# Fitting a minibinder to a charged and greasy helix of archease

A helix that displays leucine, isoleucine and phenylalanine among acidic and basic side chains poses a chemical problem: a binder must cover the greasy surface without leaving the nearby charges stripped of water and unpaired. Such a helix, with its neighboring strands and loops, forms the site considered here on the target, protein archease from the TACK group of archaea.

Target sequence: MVSMTGGYRFLPHTADIKVEAWGSDLEEAFKYAGIAFSDIIVDVSKVKKKLSREFDADGGDIQELLYNFIERLILFVDLENIIFSDFNIDMKKASTYILNCTAYGDYIDPDIHGYKTLVKAITYHEMEIIEMPEKILIRYVVDI

Starting binder, a helical miniprotein of 63 residues: QNEEKLEEEQAKKISDEIMKALKKAGPDPEKRYELVKELVAEAKEYLKKRGGRDFLEYLKRRQ

Predicted structure:
Amino acid sequence: MVSMTGGYRFLPHTADIKVEAWGSDLEEAFKYAGIAFSDIIVDVSKVKKKLSREFDADGGDIQELLYNFIERLILFVDLENIIFSDFNIDMKKASTYILNCTAYGDYIDPDIHGYKTLVKAITYHEMEIIEMPEKILIRYVVDI
Amino acid sequence: QNEEKLEEEQAKKISDEIMKALKKAGPDPEKRYELVKELVAEAKEYLKKRGGRDFLEYLKRRQ
């Protein structure tokens, strides 16, 4: 899934799945990191916005914030059987980095969404946040 | 409905407590995965017991 300023793709990896996501700012890059996460597990293009959830995440740096954001999404899958196809993200720096999110999606139904791959965990291994003049680039790896 | 909103609020509180437990467990992906699997299974059982209050108390004791 790609917009004019943001998108994601999957990079080659030996045993796990590596995501590359980008946007014009951190909020858009994190949005596509979240959409990519969903696309690991289901066909995200089939996930309609039938429900929403509000949640937050924090981190002492942007990598920890990304880790905790994706870990939150893993828990929505594992605990509530919910997968998201869109995100509205607001970030700020206070004593830590803080992310507030409204995420939109549906309960997973294998007959509608498919079921591609289980995600066990996100790792810090090979995680990158790269700031470019008009682009933020994110790379992360999930264990499957 | 009010019951669905209360269940959603309980799931959010349980998710918050699971996140705290995972931070204390450290960054080893296999240990985190086993802990997530264990805590999620226990949380689902306690949610069937009307809102998971027992599970929140269990998590606090585990810490």

All structures and binding effects described here are predicted by computation, not measured in a laboratory. Each mutant makes one replacement in the best design so far and is compared with it.

## Mutant 1: Leu22→Pro

Problem. Is it true that Leu22→Pro, in the binder's first helix, would leave binding unaffected?

Solution. No, predicted binding drops sharply. Leu22 rests against target Glu71, whereas the mutant has no reliably modelled position on the target. Proline lacks the backbone NH needed for helical hydrogen bonding, so it probably distorts the helix. The starting design stays.

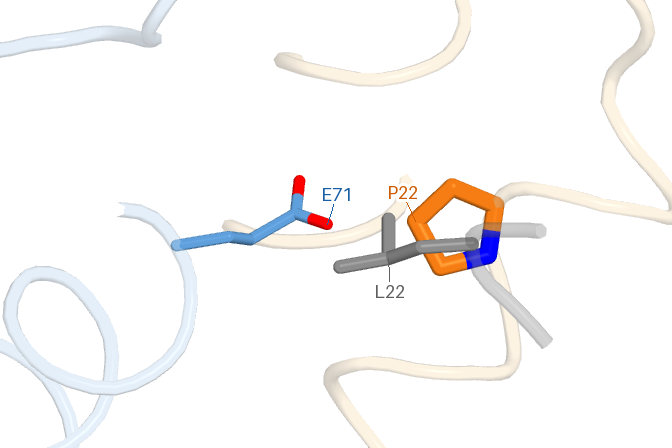
Leu22→Pro is laid onto the earlier pose near target Glu71, with the old side chain gray, the new one orange and target residues blue. The close-ups each come from a single predicted structure, whose polar contacts are dashed; the description keeps to bonds found in a majority of the models.

## Mutant 2: Ile18→Trp

Problem. Does Ile18→Trp, a turn earlier in that helix, reduce binding to the target?

Solution. Yes, it is predicted to reduce it greatly. Ile18 makes a hydrophobic contact with target Leu75, and with tryptophan no convincing complex emerges. The broad indole ring may be too large for the space between the helices. Ile18 is retained.

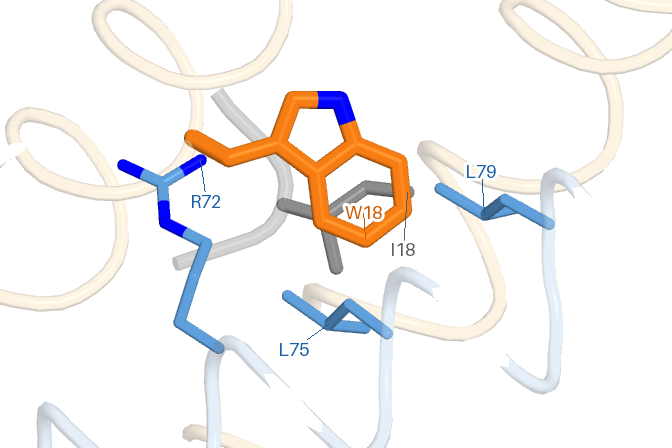
Ile18→Trp is shown with target Arg72, Leu75 and Leu79.

## Mutant 3: Leu22→His

Problem. Is the Leu22→His mutant worth synthesizing if the goal is tighter binding?

Solution. No, it is expected to bind far worse. Leucine's contact with target Glu71 gives way to an uncertain placement of the whole binder. Histidine could in principle hydrogen-bond to a glutamate, but its flat, polar ring seems a poor substitute for leucine's aliphatic shape. Leu22 stays.

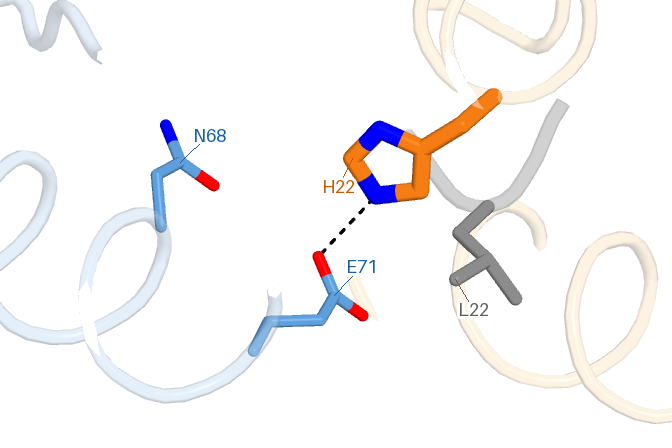
Leu22→His is shown with target Asn68 and Glu71.

## Mutant 4: Leu22→Met

Problem. Leu22→Met: keep or toss, as far as binding goes?

Solution. Toss; predicted binding worsens, though less than with proline or histidine. Again, no dependable arrangement replaces the one in which leucine meets target Glu71. Methionine is also hydrophobic, but longer and more flexible, which suggests that shape matters here along with greasiness.

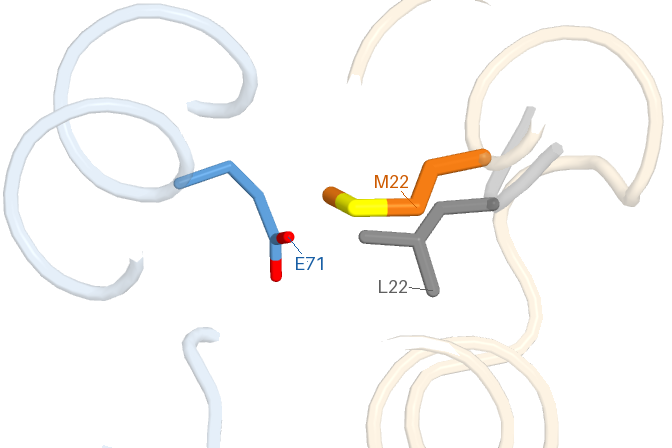
Leu22→Met is shown beside target Glu71.

## Mutant 5: Ser15→Met

Problem. Would Ser15→Met, in the first helix, likely compromise the binder's hold on the target?

Solution. Unlikely; the hold is predicted to tighten. Ser15 hydrogen-bonds to target Arg72, while methionine lies against that arginine and reaches target Leu75, Phe76 and Leu79. A nonpolar residue plausibly suits this greasy patch better than a hydroxyl does.

The binder also shifts. Its Glu8 trades a salt bridge with target Arg53 for a hydrogen bond to target Tyr107, and its Asp16 loses a salt bridge with target Arg72. Binder Pro29 meets target Tyr67, and binder Lys12 approaches the like charge of target Arg53. This mutant becomes the best design so far.

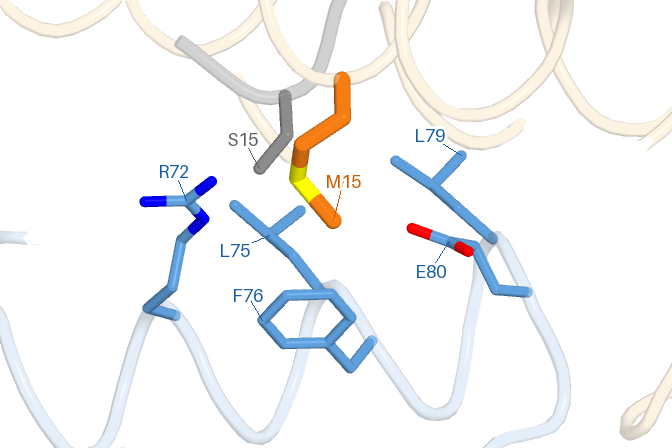
Ser15→Met is shown with target Arg72, Leu75, Phe76, Leu79 and Glu80.

## Mutant 6: Pro29→Tyr

Problem. Does Pro29→Tyr, in the binder's second helix, weaken binding?

Solution. Yes, according to the prediction. Pro29 sits against target Tyr67 and Tyr124. Tyrosine touches target Tyr67 and Thr123 and hydrogen-bonds to the backbone of target Tyr124. The binder moves, regaining the salt bridges of its Glu8 and Asp16 but losing hydrogen bonds from its Glu8 to target Tyr107 and its Arg32 to target Asn68. Accommodating the ring may cost more than its contacts repay. Pro29 stays.

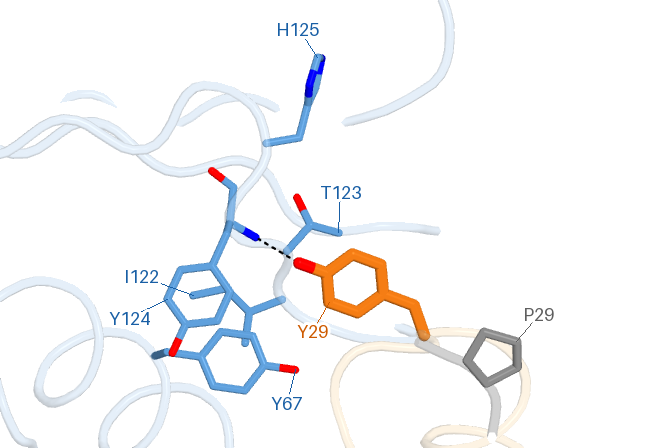
Pro29→Tyr is shown with target Tyr67, Thr123 and Tyr124, the old binder laid onto the new pose.

## Mutant 7: Pro29→Ala

Problem. Is it true that Pro29→Ala would leave binding unaffected?

Solution. No, computed binding drops. Alanine gives up proline's contacts with target Tyr67 and Tyr124 and only grazes target Asp143. As the binder shifts, the same salt bridges return, but its Met15 parts from target Leu79. Lost nonpolar packing is a plausible cause, and the replacement is discarded.

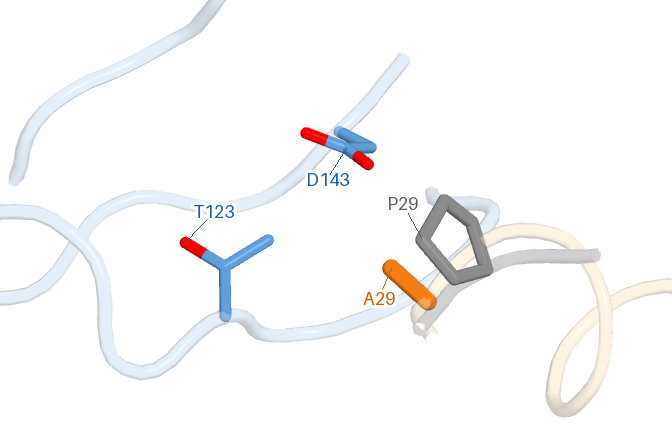
Pro29→Ala is shown with target Thr123 and Asp143, the old binder laid onto the new pose.

## Mutant 8: Lys12→His

Problem. Does Lys12→His, in the first helix, reduce binding to the target?

Solution. Yes, it reduces predicted binding. Lys12 lies against target Arg53 despite their like charges. Histidine removes that pairing and hydrogen-bonds to target Arg72, and the salt bridges of binder Glu8 and Asp16 return. However, the accompanying shift takes binder Pro29 off target Tyr67 and Tyr124, which may outweigh those gains. Lys12 is kept.

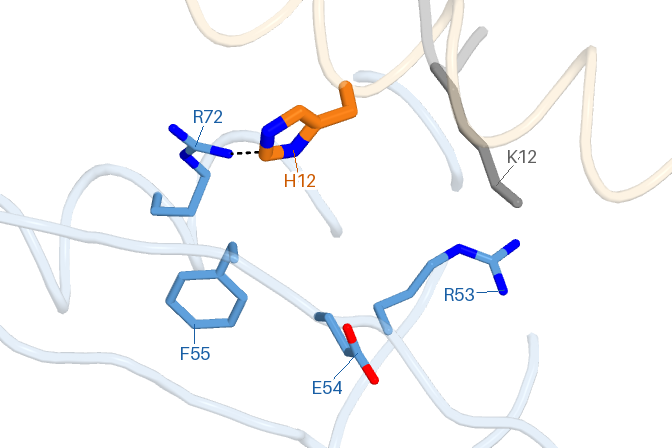
Lys12→His is shown with target Arg53, Glu54, Phe55 and Arg72.

## Mutant 9: Leu59→Ile

Problem. Is Leu59→Ile, in the binder's third helix, worth synthesizing for tighter binding?

Solution. Probably not; predicted binding looks unchanged. Neither leucine nor its isomer makes lasting contact with the target, so moving the side chain's branch point presumably matters little to the interface. Leu59 remains.

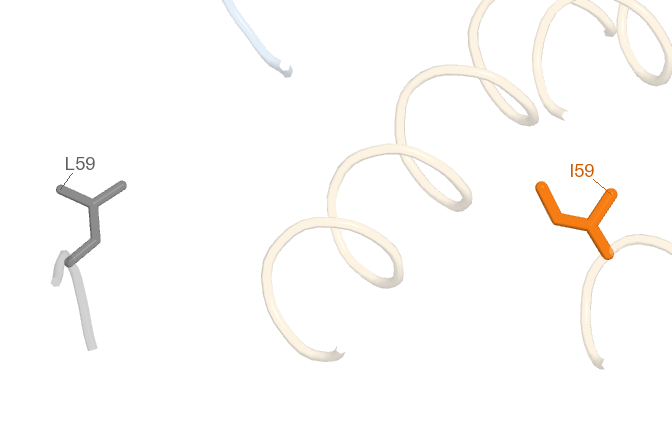
Leu59→Ile is shown with the old binder laid onto the new pose and no target residue close enough to draw.

## Mutant 10: Leu59→Val

Problem. Leu59→Val: keep or toss, for binding?

Solution. Either; computed binding is essentially unaffected. Like leucine, the smaller valine has no persistent partner on the target. Binder Glu8 regains its salt bridge with target Arg53, without evident benefit. The best design so far keeps Leu59.

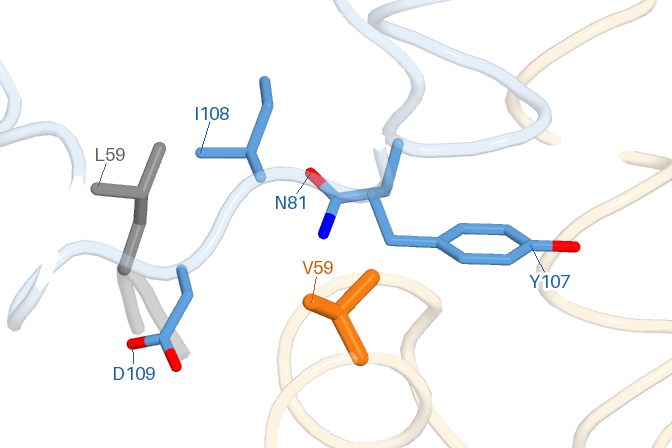
Leu59→Val is shown with target Asn81, Tyr107, Ile108 and Asp109, the old binder laid onto the new pose.

## Mutant 11: Leu22→Ile

Problem. Would Leu22→Ile likely compromise the binder's hold on the target?

Solution. Yes, the predicted hold is much weaker. In this design Leu22 only brushes target Glu71 and Leu75, yet isoleucine leaves the binder without a trustworthy placement. Such light contacts do not explain so large a loss. Branching next to the backbone may disturb the helix or the binder's own packing. Leu22 stays.

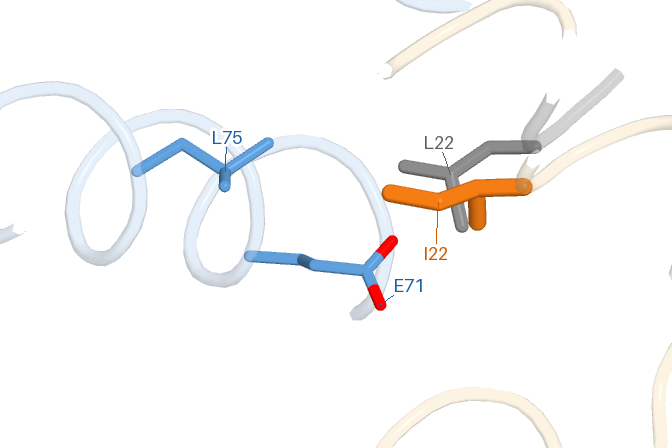
Leu22→Ile is shown with target Glu71 and Leu75.

## Mutant 12: Met15→Ala

Problem. Does Met15→Ala weaken binding?

Solution. No, modelled binding looks about the same. Methionine spans target Arg72, Leu75, Phe76 and Leu79, of which alanine reaches only Leu75. The binder resettles, perhaps compensating: its Glu8 pairs with target Arg53 and its Met19 meets target Glu71, although its Pro29 leaves target Tyr67.

Methionine's predicted advantage over serine may therefore owe less to size than to the nonpolar, helix-favoring character it shares with alanine. Met15 is carried forward.

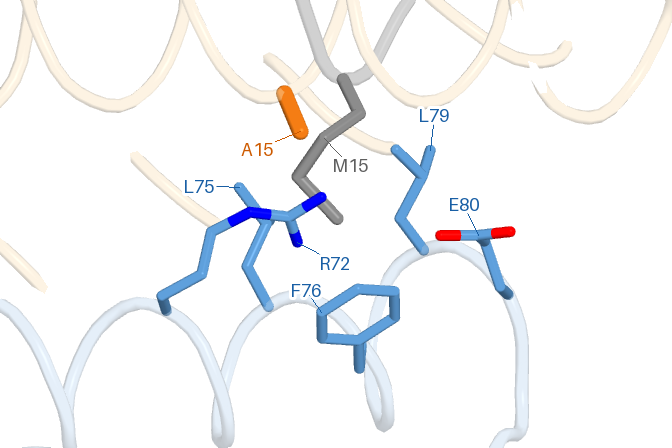
Met15→Ala is shown with target Arg72, Leu75, Phe76, Leu79 and Glu80.

## Mutant 13: Met19→Gln

Problem. Is it true that Met19→Gln, in the first helix, would leave binding unaffected?

Solution. No, binding is predicted to rise. Met19 leans on target Arg72. Glutamine lies along target Glu71, Arg72 and Leu75, and hydrogen-bonds to the target's Glu71, Arg72 and Asn68 backbone. Its amide both donates and accepts hydrogen bonds, which probably suits these adjacent opposite charges while preserving a reach like methionine's.

The binder shifts as well: its Asp16 again pairs with target Arg72, its Met15 reaches target Glu80, and its Lys12 moves away from target Arg53, while its Pro29 leaves target Tyr67. With Met15 and Gln19, this becomes the best design so far.

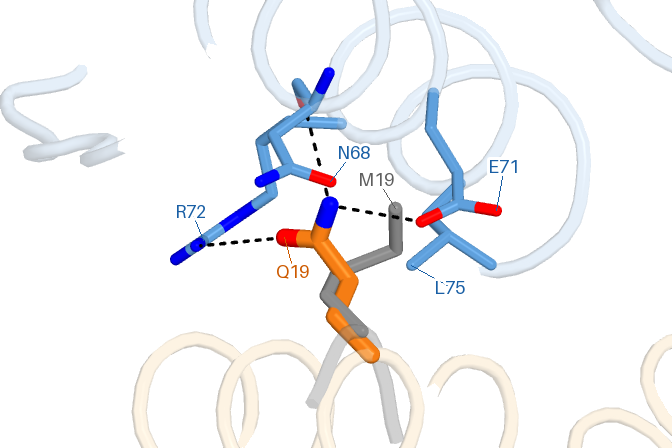
Met19→Gln is shown with target Asn68, Glu71, Arg72 and Leu75, the old binder laid onto the new pose.

## Mutant 14: Leu22→Met

Problem. On the best design so far, does Leu22→Met reduce binding?

Solution. Yes, predicted binding falls, as it does in the starting design. This time methionine is modelled against target Glu71, just as leucine is, so the contacts do not explain the difference. The repeated loss suggests a preference for leucine's shape, and Leu22 is retained.

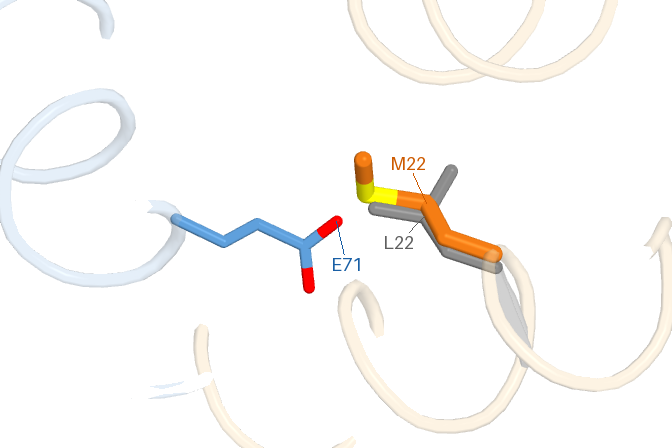
Leu22→Met is shown next to target Glu71.

## Mutant 15: Lys12→Trp

Problem. Is the Lys12→Trp mutant worth synthesizing if the goal is tighter binding?

Solution. No, it is predicted to bind far worse. Lys12 now shares a backbone-mediated hydrogen bond with target Arg72. Tryptophan loses it and rests on target Glu54 instead. Taken with the histidine result, this suggests that a flexible, charged chain suits this polar region better than a rigid ring. Lys12 stays.

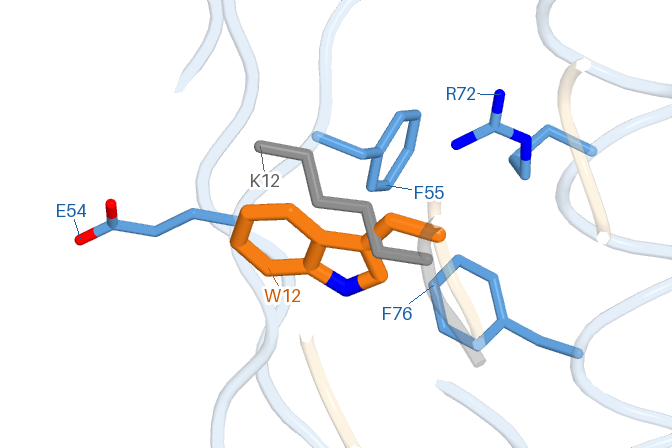
Lys12→Trp is shown with target Glu54, Phe55, Arg72 and Phe76.

## Mutant 16: Tyr33→Met

Problem. Tyr33→Met, in the second helix: keep or toss?

Solution. Toss; computed binding worsens. Both side chains lie against target Lys120, so no lost partner accounts for the result. An aromatic face may support lysine's long chain and positive charge better than a flexible thioether does.

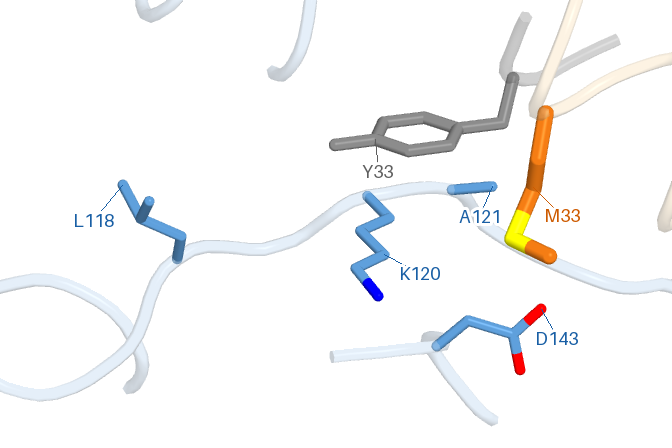
Tyr33→Met is shown with target Leu118, Lys120, Ala121 and Asp143.

## Mutant 17: Val36→Arg

Problem. Would Val36→Arg, in the second helix, likely compromise the binder's hold?

Solution. Unlikely; the hold is expected to tighten. Valine scarcely reaches target Leu75 and Asp78. Arginine stretches across target Ile74 and Leu75, forms a salt bridge with target Asp78 and hydrogen-bonds to the backbone of target Lys120. Its hydrocarbon stem apparently covers the greasy surface while its charged tip finds polar partners beyond. Arg36 joins Met15 and Gln19 in the best design so far.

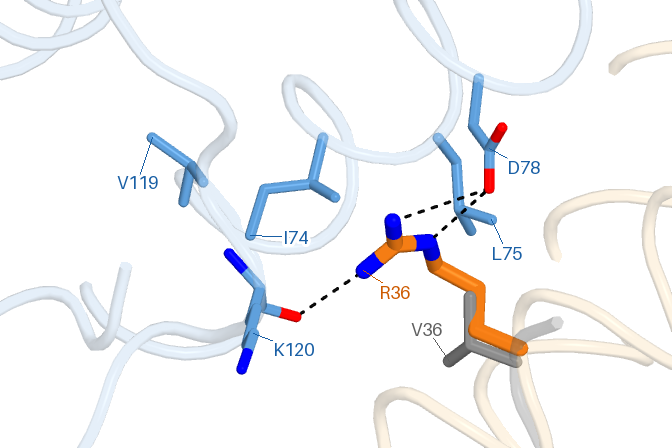
Val36→Arg is shown with target Ile74, Leu75, Asp78, Val119 and Lys120.

## Mutant 18: Pro29→Ser

Problem. Does Pro29→Ser weaken binding?

Solution. No, predicted binding looks unaffected. Pro29 now rests on target Thr123, and serine exchanges that contact for a hydrogen bond to target Asp143, seemingly an even trade. The losses with tyrosine and alanine belong to an earlier pose, where proline touches target Tyr67 and Tyr124 and may matter more. Pro29 is kept.

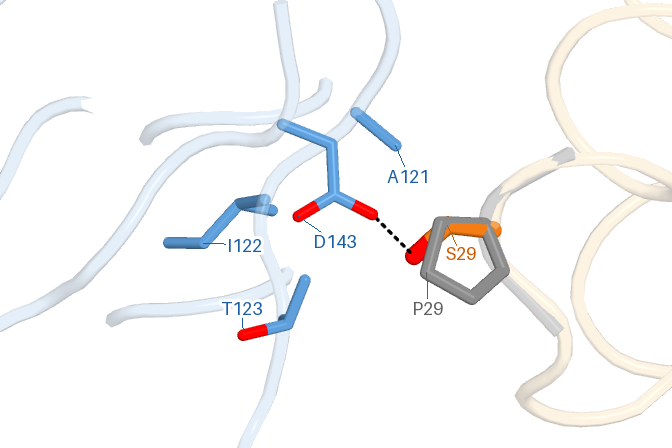
Pro29→Ser is shown with target Ala121, Ile122, Thr123 and Asp143.

## The resulting design

The best design overall carries Ser15→Met, Met19→Gln and Val36→Arg. It is predicted to bind far better than the starting design, and its interface is modelled with confidence.

Final sequence: QNEEKLEEEQAKKIMDEIQKALKKAGPDPEKRYELRKELVAEAKEYLKKRGGRDFLEYLKRRQ

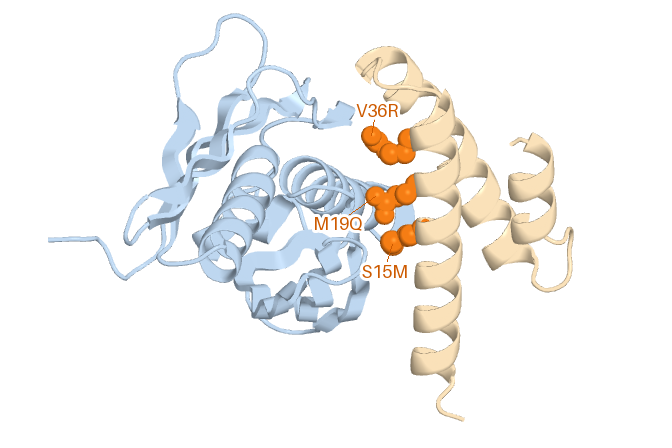
The whole final complex shows the target in pale blue and the binder in pale orange, with side chains that differ from the start as orange spheres.

## What this target wants from a binder

The predictions favor covering the hydrophobic patch around target Leu75 while pairing the charges beside it. On the binder's first helix, that means a nonpolar residue at position 15, where methionine and alanine fare alike, isoleucine at 18, glutamine's amide at 19 and leucine at 22. On the second helix, they favor tyrosine over methionine at 33 and a long, positive arginine at 36 to reach target Asp78.

Several untested positions complete the modelled interface. Binder Asp16, Lys23 and Arg32 form salt bridges with target Arg72, Glu64 and Glu71, respectively, while binder Val40 and Lys44 engage target Asp78 and Leu79.

In the binder, the predictions disfavor histidine or tryptophan at 12, tryptophan at 18 and every replacement tried at 22, even conservative ones. No replacement tried at 29 improves on proline, and those at 59 make little difference. An added hydrogen bond or salt bridge does not by itself ensure better predicted binding: the favored polar replacements, Gln19 and Arg36, both lie against the target's helix and find partners for their tips.